# Shaping a minibinder against a TetR family regulator

The target is a TetR family transcriptional regulator from Enterobacteriaceae, possibly just one domain of it. Its site combines helical surfaces bearing hydrophobic and basic side chains with neighboring loops.

Target sequence: MRRPRSPDLVEATGAKAPTLYAEFVNKEGLFRAVLDRYISRFAAKHEAVLFAEGKSVDRALRDYFTAVATCFTSKETPAGCFIINTSAALAASSTDIANTIKSRHAMQEQALTQFLQQRQAQGELPAGRDVAQLAQFLNCVLQGMSISAREGADFDKLMQITDTTLRLWPQVLES

The 80-residue starting minibinder: PTEEEERARRERAARAEIRRQLRPILRRKNAENGVDESDEERERRVERILNMLFELFPDMLARGIEANIEFLMEVVEDLV

The predicted pose of the binder on its target:
């Protein structure tokens, strides 16, 4: 026997090492768990609407925006989309929360990028159009809708934003 | 009633509902894990979890939607 190891110290104190070194329930861990559950349960459902077969690009985008607007304003489903956009003060106070939110925004934009890339490869969008740029624009509009809903915008107001976006979409494609 | 009064009413109802759902969750988890927690210790944990939920999701909980509470309780049950 030469020197004690960490397990010996832990047993001498009577503490369980995994429980002691992981906060039992802390604010950052709770936020991450809620976001992960929301993504696995609800966000994939919205992406399935986006990738549904048999729709034009315009209709798929409209149905996706409508599903998201319903989520932001529904009285019957968890308002999980607020999780991502109610956290500016929390993001300022926690690097872990800020990084989690940033990662989720990047994944949402990636889904739109993948959708537009697939439709471009199928000949439904101009071959030379930068679809990553288009996805960034659409994601920005969706994030703005979330903020508007938090400030009290109802479904009809969010659908007016959706209608404006889709009315301009042919011009955005040809720019 | 004003929108502030309605929000306060919804928040009080949400707090009461969260307490009602947390208590049996914590008792069940303690039994499963062999943890001997006093009623006072458990109530302190209930209030701590409740306060964290309102710090993280004040706007979500202020909407007065029971499905939001049920969703959050499922997550909490997995963590405790």
């Amino acid at each position: 026997m030469r020197r004690p190891r960490s397990p010996d110290l832990v047993e001498a104190t009577g503490a369980k090492a995994p429980t002691l070194y992981a906060e039992f329930v802390n604010k950052e861990g709770l936020f991450r768990a809620v976001l992960d559950r929301y993504i696995s349960r609800f966000a994939a459902k919205h992406e399935a609407v986006l990738f549904a077969e048999g729709k034009s690009v315009d209709r798929a985008l409209r149905d996706y925006f409508t599903a998201v607007a319903t989520c932001f304003t529904s009285k019957e489903t968890p308002a999980g989309c607020f999780i991502i956009n109610t956290s500016a003060a929390l993001a300022a106070s926690s690097t872990d929360i800020a990084n989690t939110i940033k990662s989720r925004h990047a994944m949402q934009e990636q889904a739109l990028t993948q959708f537009l890339q697939q439709r471009q490869a199928q000949g439904e969008l101009p071959a030379g159009r930068d679809v990553a740029q288009l996805a960034q624009f659409l994601n920005c509009v969706l994030q703005g809708m979330s903020i508007s809903a938090r400030e009290g915008a109802d479904f009809d107001k969010l659908m007016q934003i959706t209608d404006t976006t889709l009315r301009l979409w042919p011009q955005v494609l040809e720019s | 009633p004003t929108e502030e009064e309605e929000r306060a009413r919804r928040e009080r109802a949400a707090r009461a509902e969260i307490r009602r759902q947390l208590r049996p969750i914590l008792r069940r988890k303690n039994a499963e894990n062999g943890v001997d927690e006093s009623d006072e210790e458990r109530e302190r944990r209930v209030e701590r979890i409740l306060n964290m939920l309102f710090e993280l999701f004040p706007d979500m909980l202020a909407r007065g939607i029971e499905a939001n509470i049920e969703f959050l309780m499922e997550v909490v049950e997995d963590l405790v």

All structures and binding effects described here are computed predictions, and none has been measured. Each step makes one change to the binder and is compared with the best design so far.

## Helices 1 and 2 of the binder

The first step, M52L, leaves predicted binding essentially unchanged. In helix 2, methionine lies against target V25, N26 and K27, and leucine keeps the last two. Elsewhere, binder D59 gains a salt bridge to target R150 and binder R63 meets target A79, with no net benefit. M52 stays.

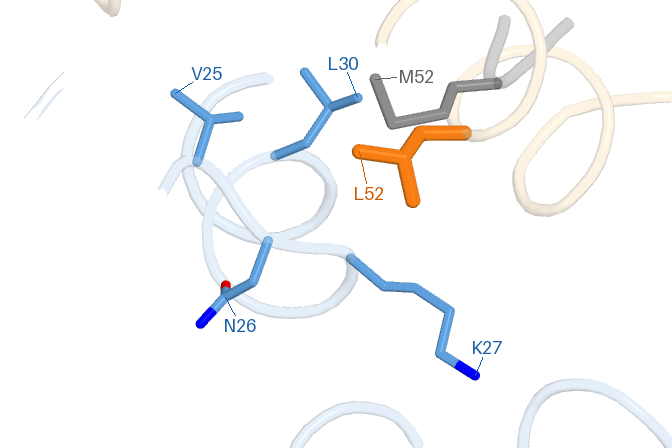
M52L beside target V25, N26, K27 and L30, with the old side chain gray, the new one orange and target residues blue. The close-ups each come from a single predicted structure, whose polar contacts are dashed; the description keeps to bonds found in a majority of the models.

A31R, in helix 1, also makes no real difference to predicted binding. Neither side chain holds a lasting contact with the target, which probably explains the tolerance, although binder L56 loses touch with target L90. The change is not kept.

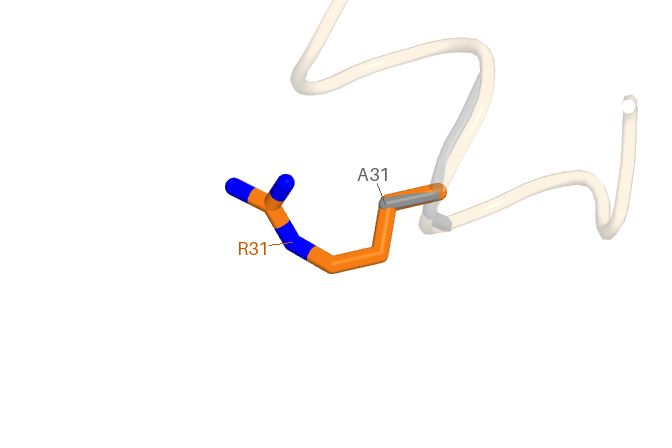
A31R, with the old binder laid onto the new pose and no target residue near enough to draw.

## Helix 4 and the neighboring face of helix 2

With D78Y, predicted binding is greatly reduced. The aspartate in helix 4 forms a salt bridge with target R37, which a neutral tyrosine cannot replace. That is a plausible cause, but the variant cannot be placed reliably on the target, so its contacts are unknown.

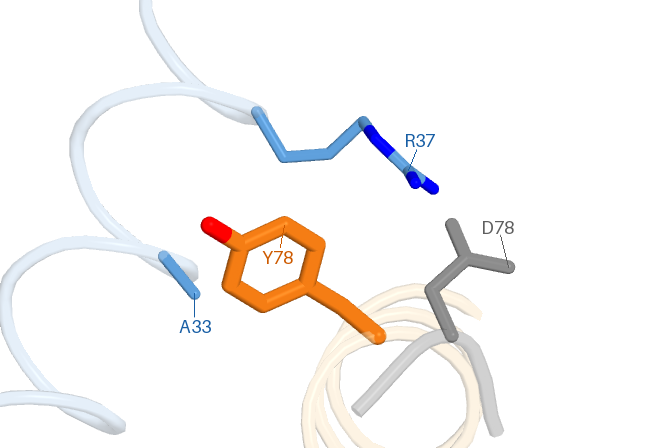
D78Y laid onto the earlier design's pose, near target A33 and R37.

N68D, also in helix 4, improves predicted binding. Asparagine rests against target P78, whereas aspartate makes a hydrogen bond to the backbone of target A79. A carboxylate is a good acceptor for a backbone NH, so it may anchor the helix to this target loop. Binder D59 and M60 also gain contact with target F82. This becomes the best design so far, and D68 is carried forward.

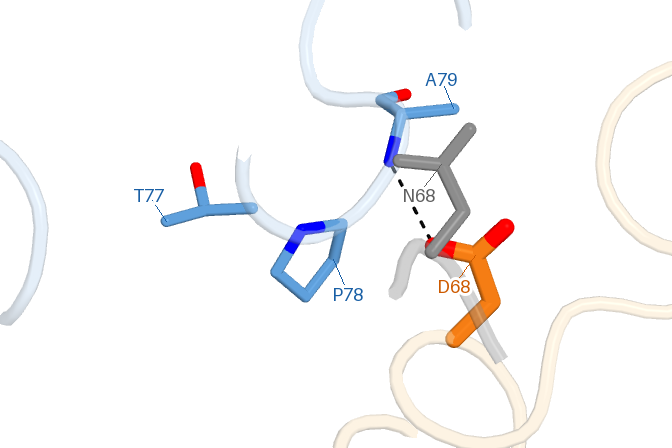
N68D beside target T77, P78 and A79.

Predicted binding is about the same after L79F, at the end of helix 4. Leucine touches target L30 and A33, while the ring touches G29 and L30, apparently trading one small patch for another. New contacts from binder L56 and I65 to target T86 and T77, respectively, bring no clear advantage. L79 stays.

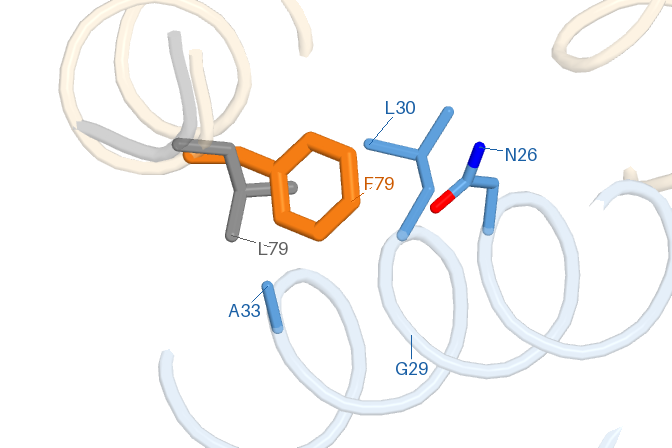
L79F near target N26, G29, L30 and A33, with the old binder laid onto the new pose.

The L56E variant is expected to be a much weaker binder. From helix 2, leucine nestles against target K27, L30 and F31, but glutamate keeps only K27. The binder shifts, and its D59 and R63 lose target F82. A charged group probably suits this hydrophobic patch poorly, even with a lysine nearby.

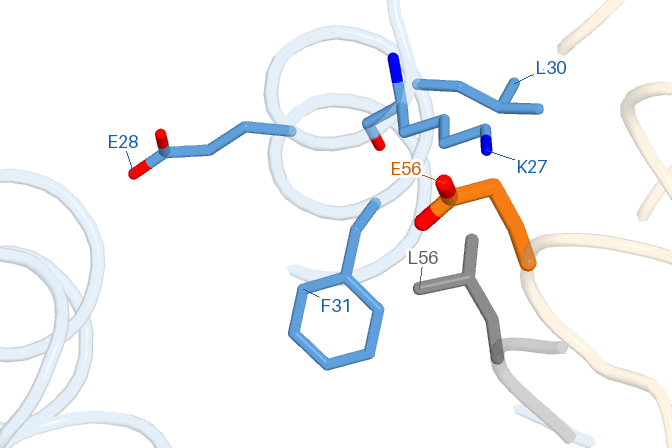
L56E among target K27, E28, L30 and F31.

Back in helix 4, D68E reduces predicted binding. The hydrogen bond to the backbone of target A79 disappears, and glutamate leans on target P78, as asparagine does. Since the charge is conserved, the benefit of aspartate seems to depend on holding the carboxylate at just the right distance.

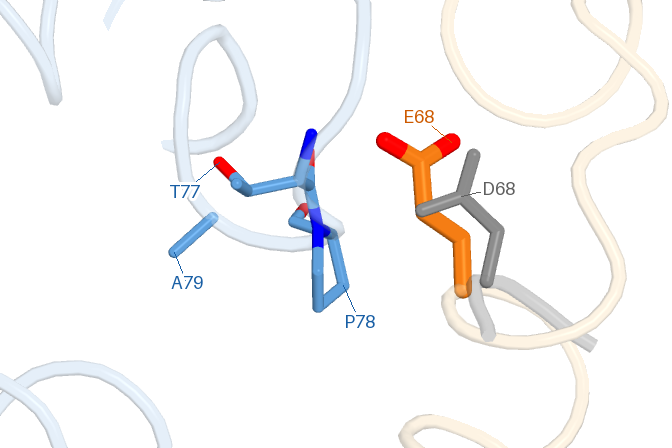
D68E next to target T77, P78 and A79.

E74I sharply reduces predicted binding. This helix 4 glutamate forms salt bridges with target R37 and R41, while isoleucine only rests against R37. Lost charge pairing is one possible cause, and a branched hydrophobic group beside the arginines is another. This step alone cannot separate them.

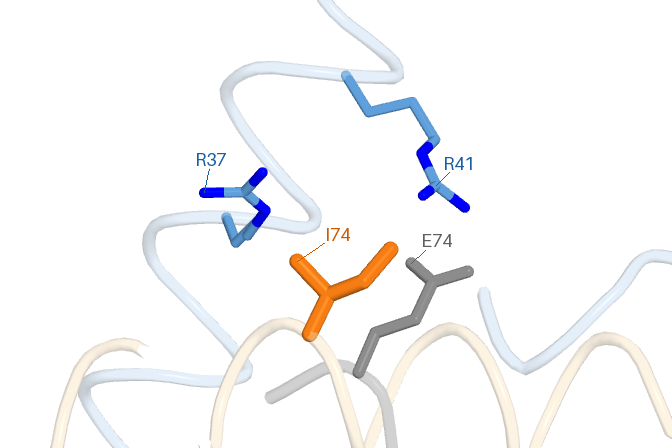
E74I facing target R37 and R41.

L53Y, in helix 2, is expected to give a far weaker binder. Both side chains contact target L30, so the local contacts do not explain the drop. Elsewhere, binder M60 loses target F82 and binder L72 loses target V34, while binder V35 gains target Y21. The larger, more polar ring may disturb the surrounding fit.

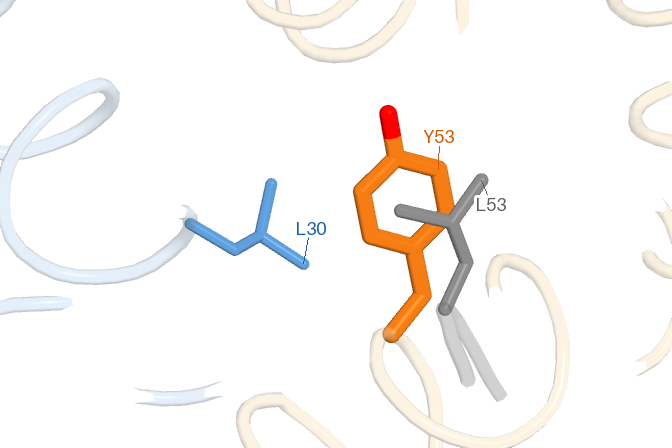
L53Y beside target L30.

## The binder's loops and helix 3

Predicted binding improves with I65Y, in the loop before helix 4. Isoleucine touches target K75 in the starting design but has no stable contact in the best design so far. Tyrosine reaches K75, plausibly by laying its ring along the lysine's aliphatic stem. Binder A67 also gains target E76, and binder F71 gains target I83. Y65 joins D68 in the new best design so far.

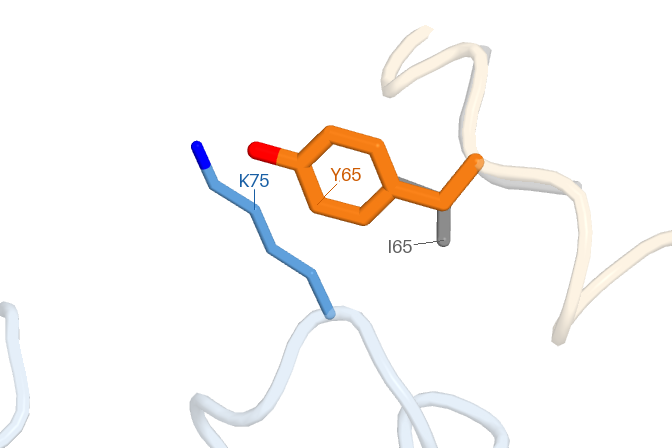
I65Y beside target K75, with the old binder laid onto the new pose.

V35D, in the loop after helix 1, leaves predicted binding roughly unchanged. Valine sits against target Y21, whereas aspartate pairs with target R5. The salt bridge seems only to make up for the lost packing, and V35 stays.

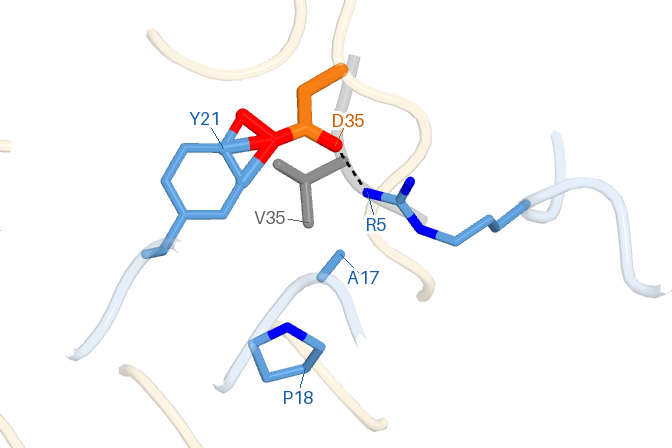
V35D near target R5, A17, P18 and Y21.

In helix 3, R63Y greatly reduces predicted binding. Arginine lies against target F82, but tyrosine contacts target R150 instead. Binder D59 also loses F82, and binder F57 and F71 both lose target I83. The long, flexible arginine may support a packing arrangement that a rigid ring cannot.

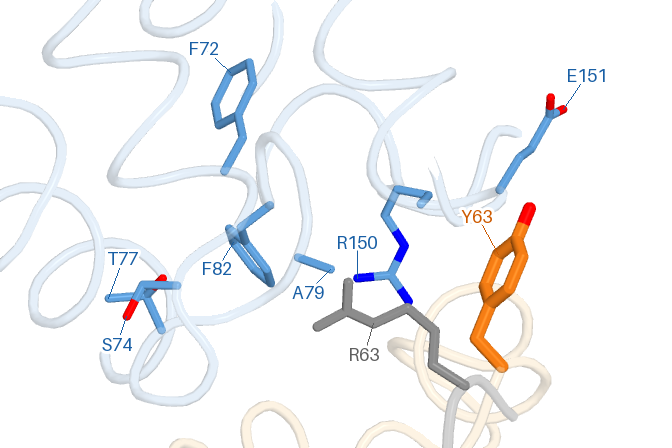
R63Y with nearby target residues including F72, A79, F82 and R150.

## Around the target's arginines and its K75 to I83 stretch

The D78K variant is expected to bind much more weakly. The salt bridge to target R37 gives way to two positive charges close together. The binder moves, losing contacts that include its L56 with target L90 and its A67 with target E76. Repulsion probably contributes, and together with D78Y this suggests that the position needs its acid.

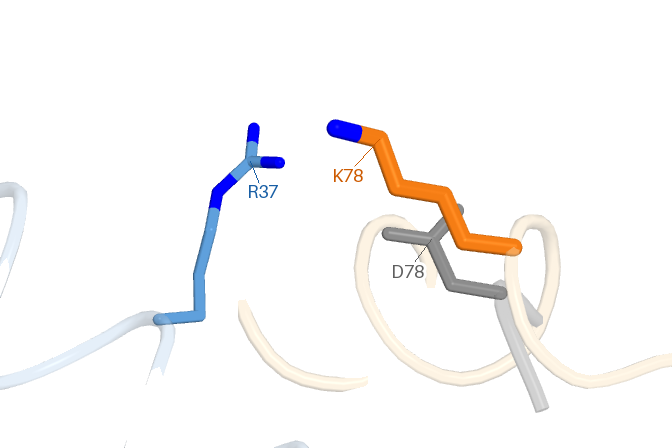
D78K facing target R37.

Predicted binding is reduced by M60D, in helix 3. Methionine spans target A79, F82 and I83, while aspartate reaches only F82. Binder D59 also loses target F82, and binder F71 loses target I83. A short, charged side chain is probably a poor cover for this nonpolar surface.

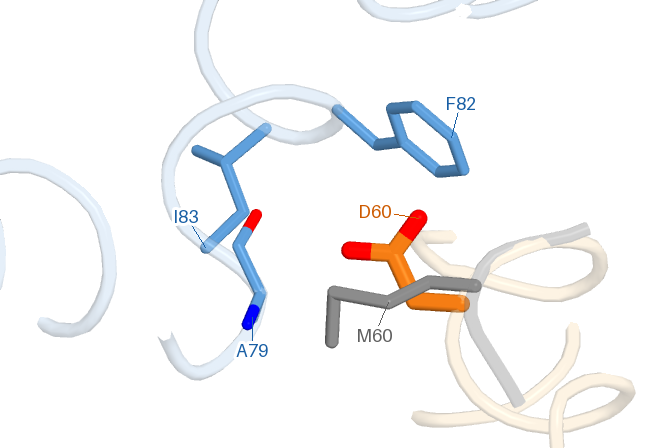
M60D beside target A79, F82 and I83.

With E74G, predicted binding is about unchanged. Glycine gives up both salt bridges, to target R37 and R41, and only grazes R37. Those bridges therefore look dispensable, and the E74I penalty more likely comes from isoleucine's shape or hydrophobicity, though that step precedes the arrival of binder Y65. E74 stays.

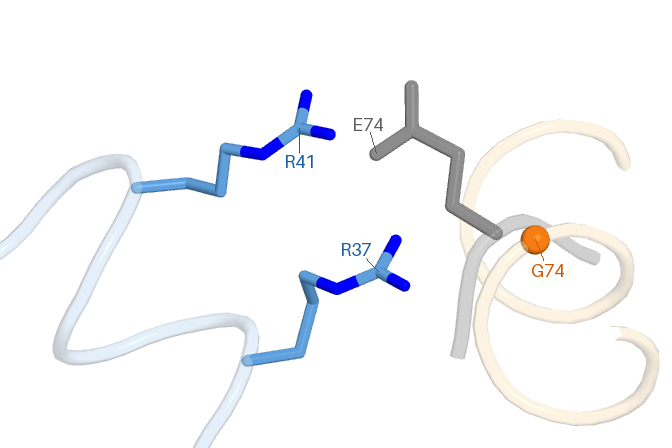
E74G near target R37 and R41.

Y65S greatly reduces predicted binding. Tyrosine lies against target K75, whereas serine finds no steady partner. The pose changes, with binder L56 leaving target L90 and binder D59 and M60 leaving target F82. Tyrosine outperforms both isoleucine and serine, so its reach and broad ring may help seat the binder.

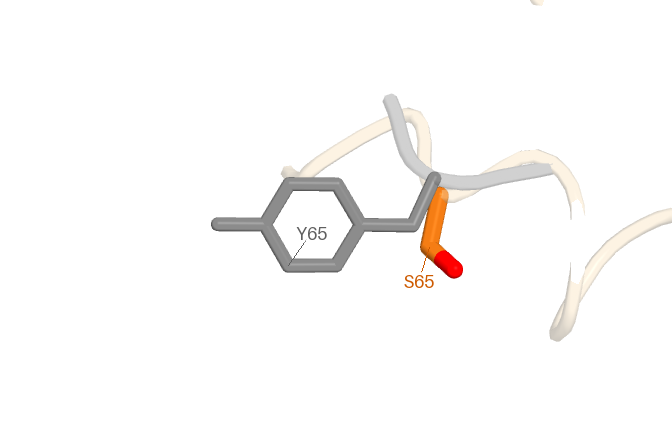
Y65S, with the old binder laid onto the new pose and no target residue close enough to show.

## The whole interface

The best design overall carries N68D and I65Y, and it is expected to be a much stronger binder than the start. Its interface is modelled with confidence.

Final sequence: PTEEEERARRERAARAEIRRQLRPILRRKNAENGVDESDEERERRVERILNMLFELFPDMLARGYEADIEFLMEVVEDLV

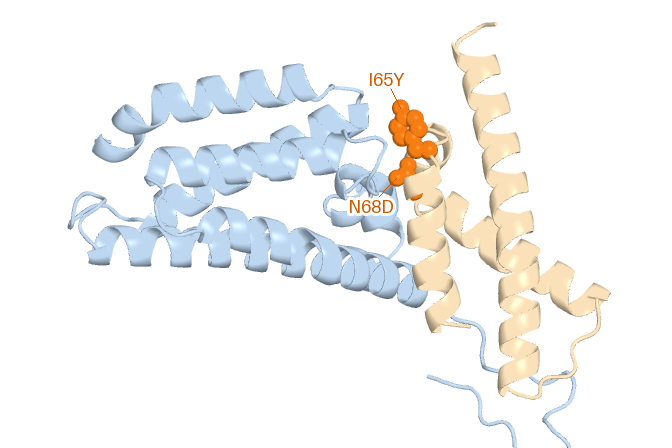
The final complex, with the target pale blue, the binder pale orange and the side chains changed by N68D and I65Y as orange spheres.

The predictions favor a hydrophobic center, with binder L53, L56, F57, L72, V75 and L79 covering the target helix from L30 to V34. Beside it, binder M60, R63 and F71 meet the target's F82 and I83 patch. Binder F57, F71, L72 and V75 are never varied, so their roles rest on modelled contacts alone.

Around that center, the predictions favor three features on the binder: a short acid at 68 for the backbone of target A79, a tyrosine at 65 against target K75, and an acid at 78 opposite target R37. Binder positions 31, 35, 52 and 79 tolerate the one alternative tried at each, and 74 can do without its salt bridges.

The binder changes they disfavor are acids at 56 or 60, tyrosine at 53 or 63, isoleucine at 74, a small polar residue at 65, a longer acid at 68, and removing or reversing the charge at 78.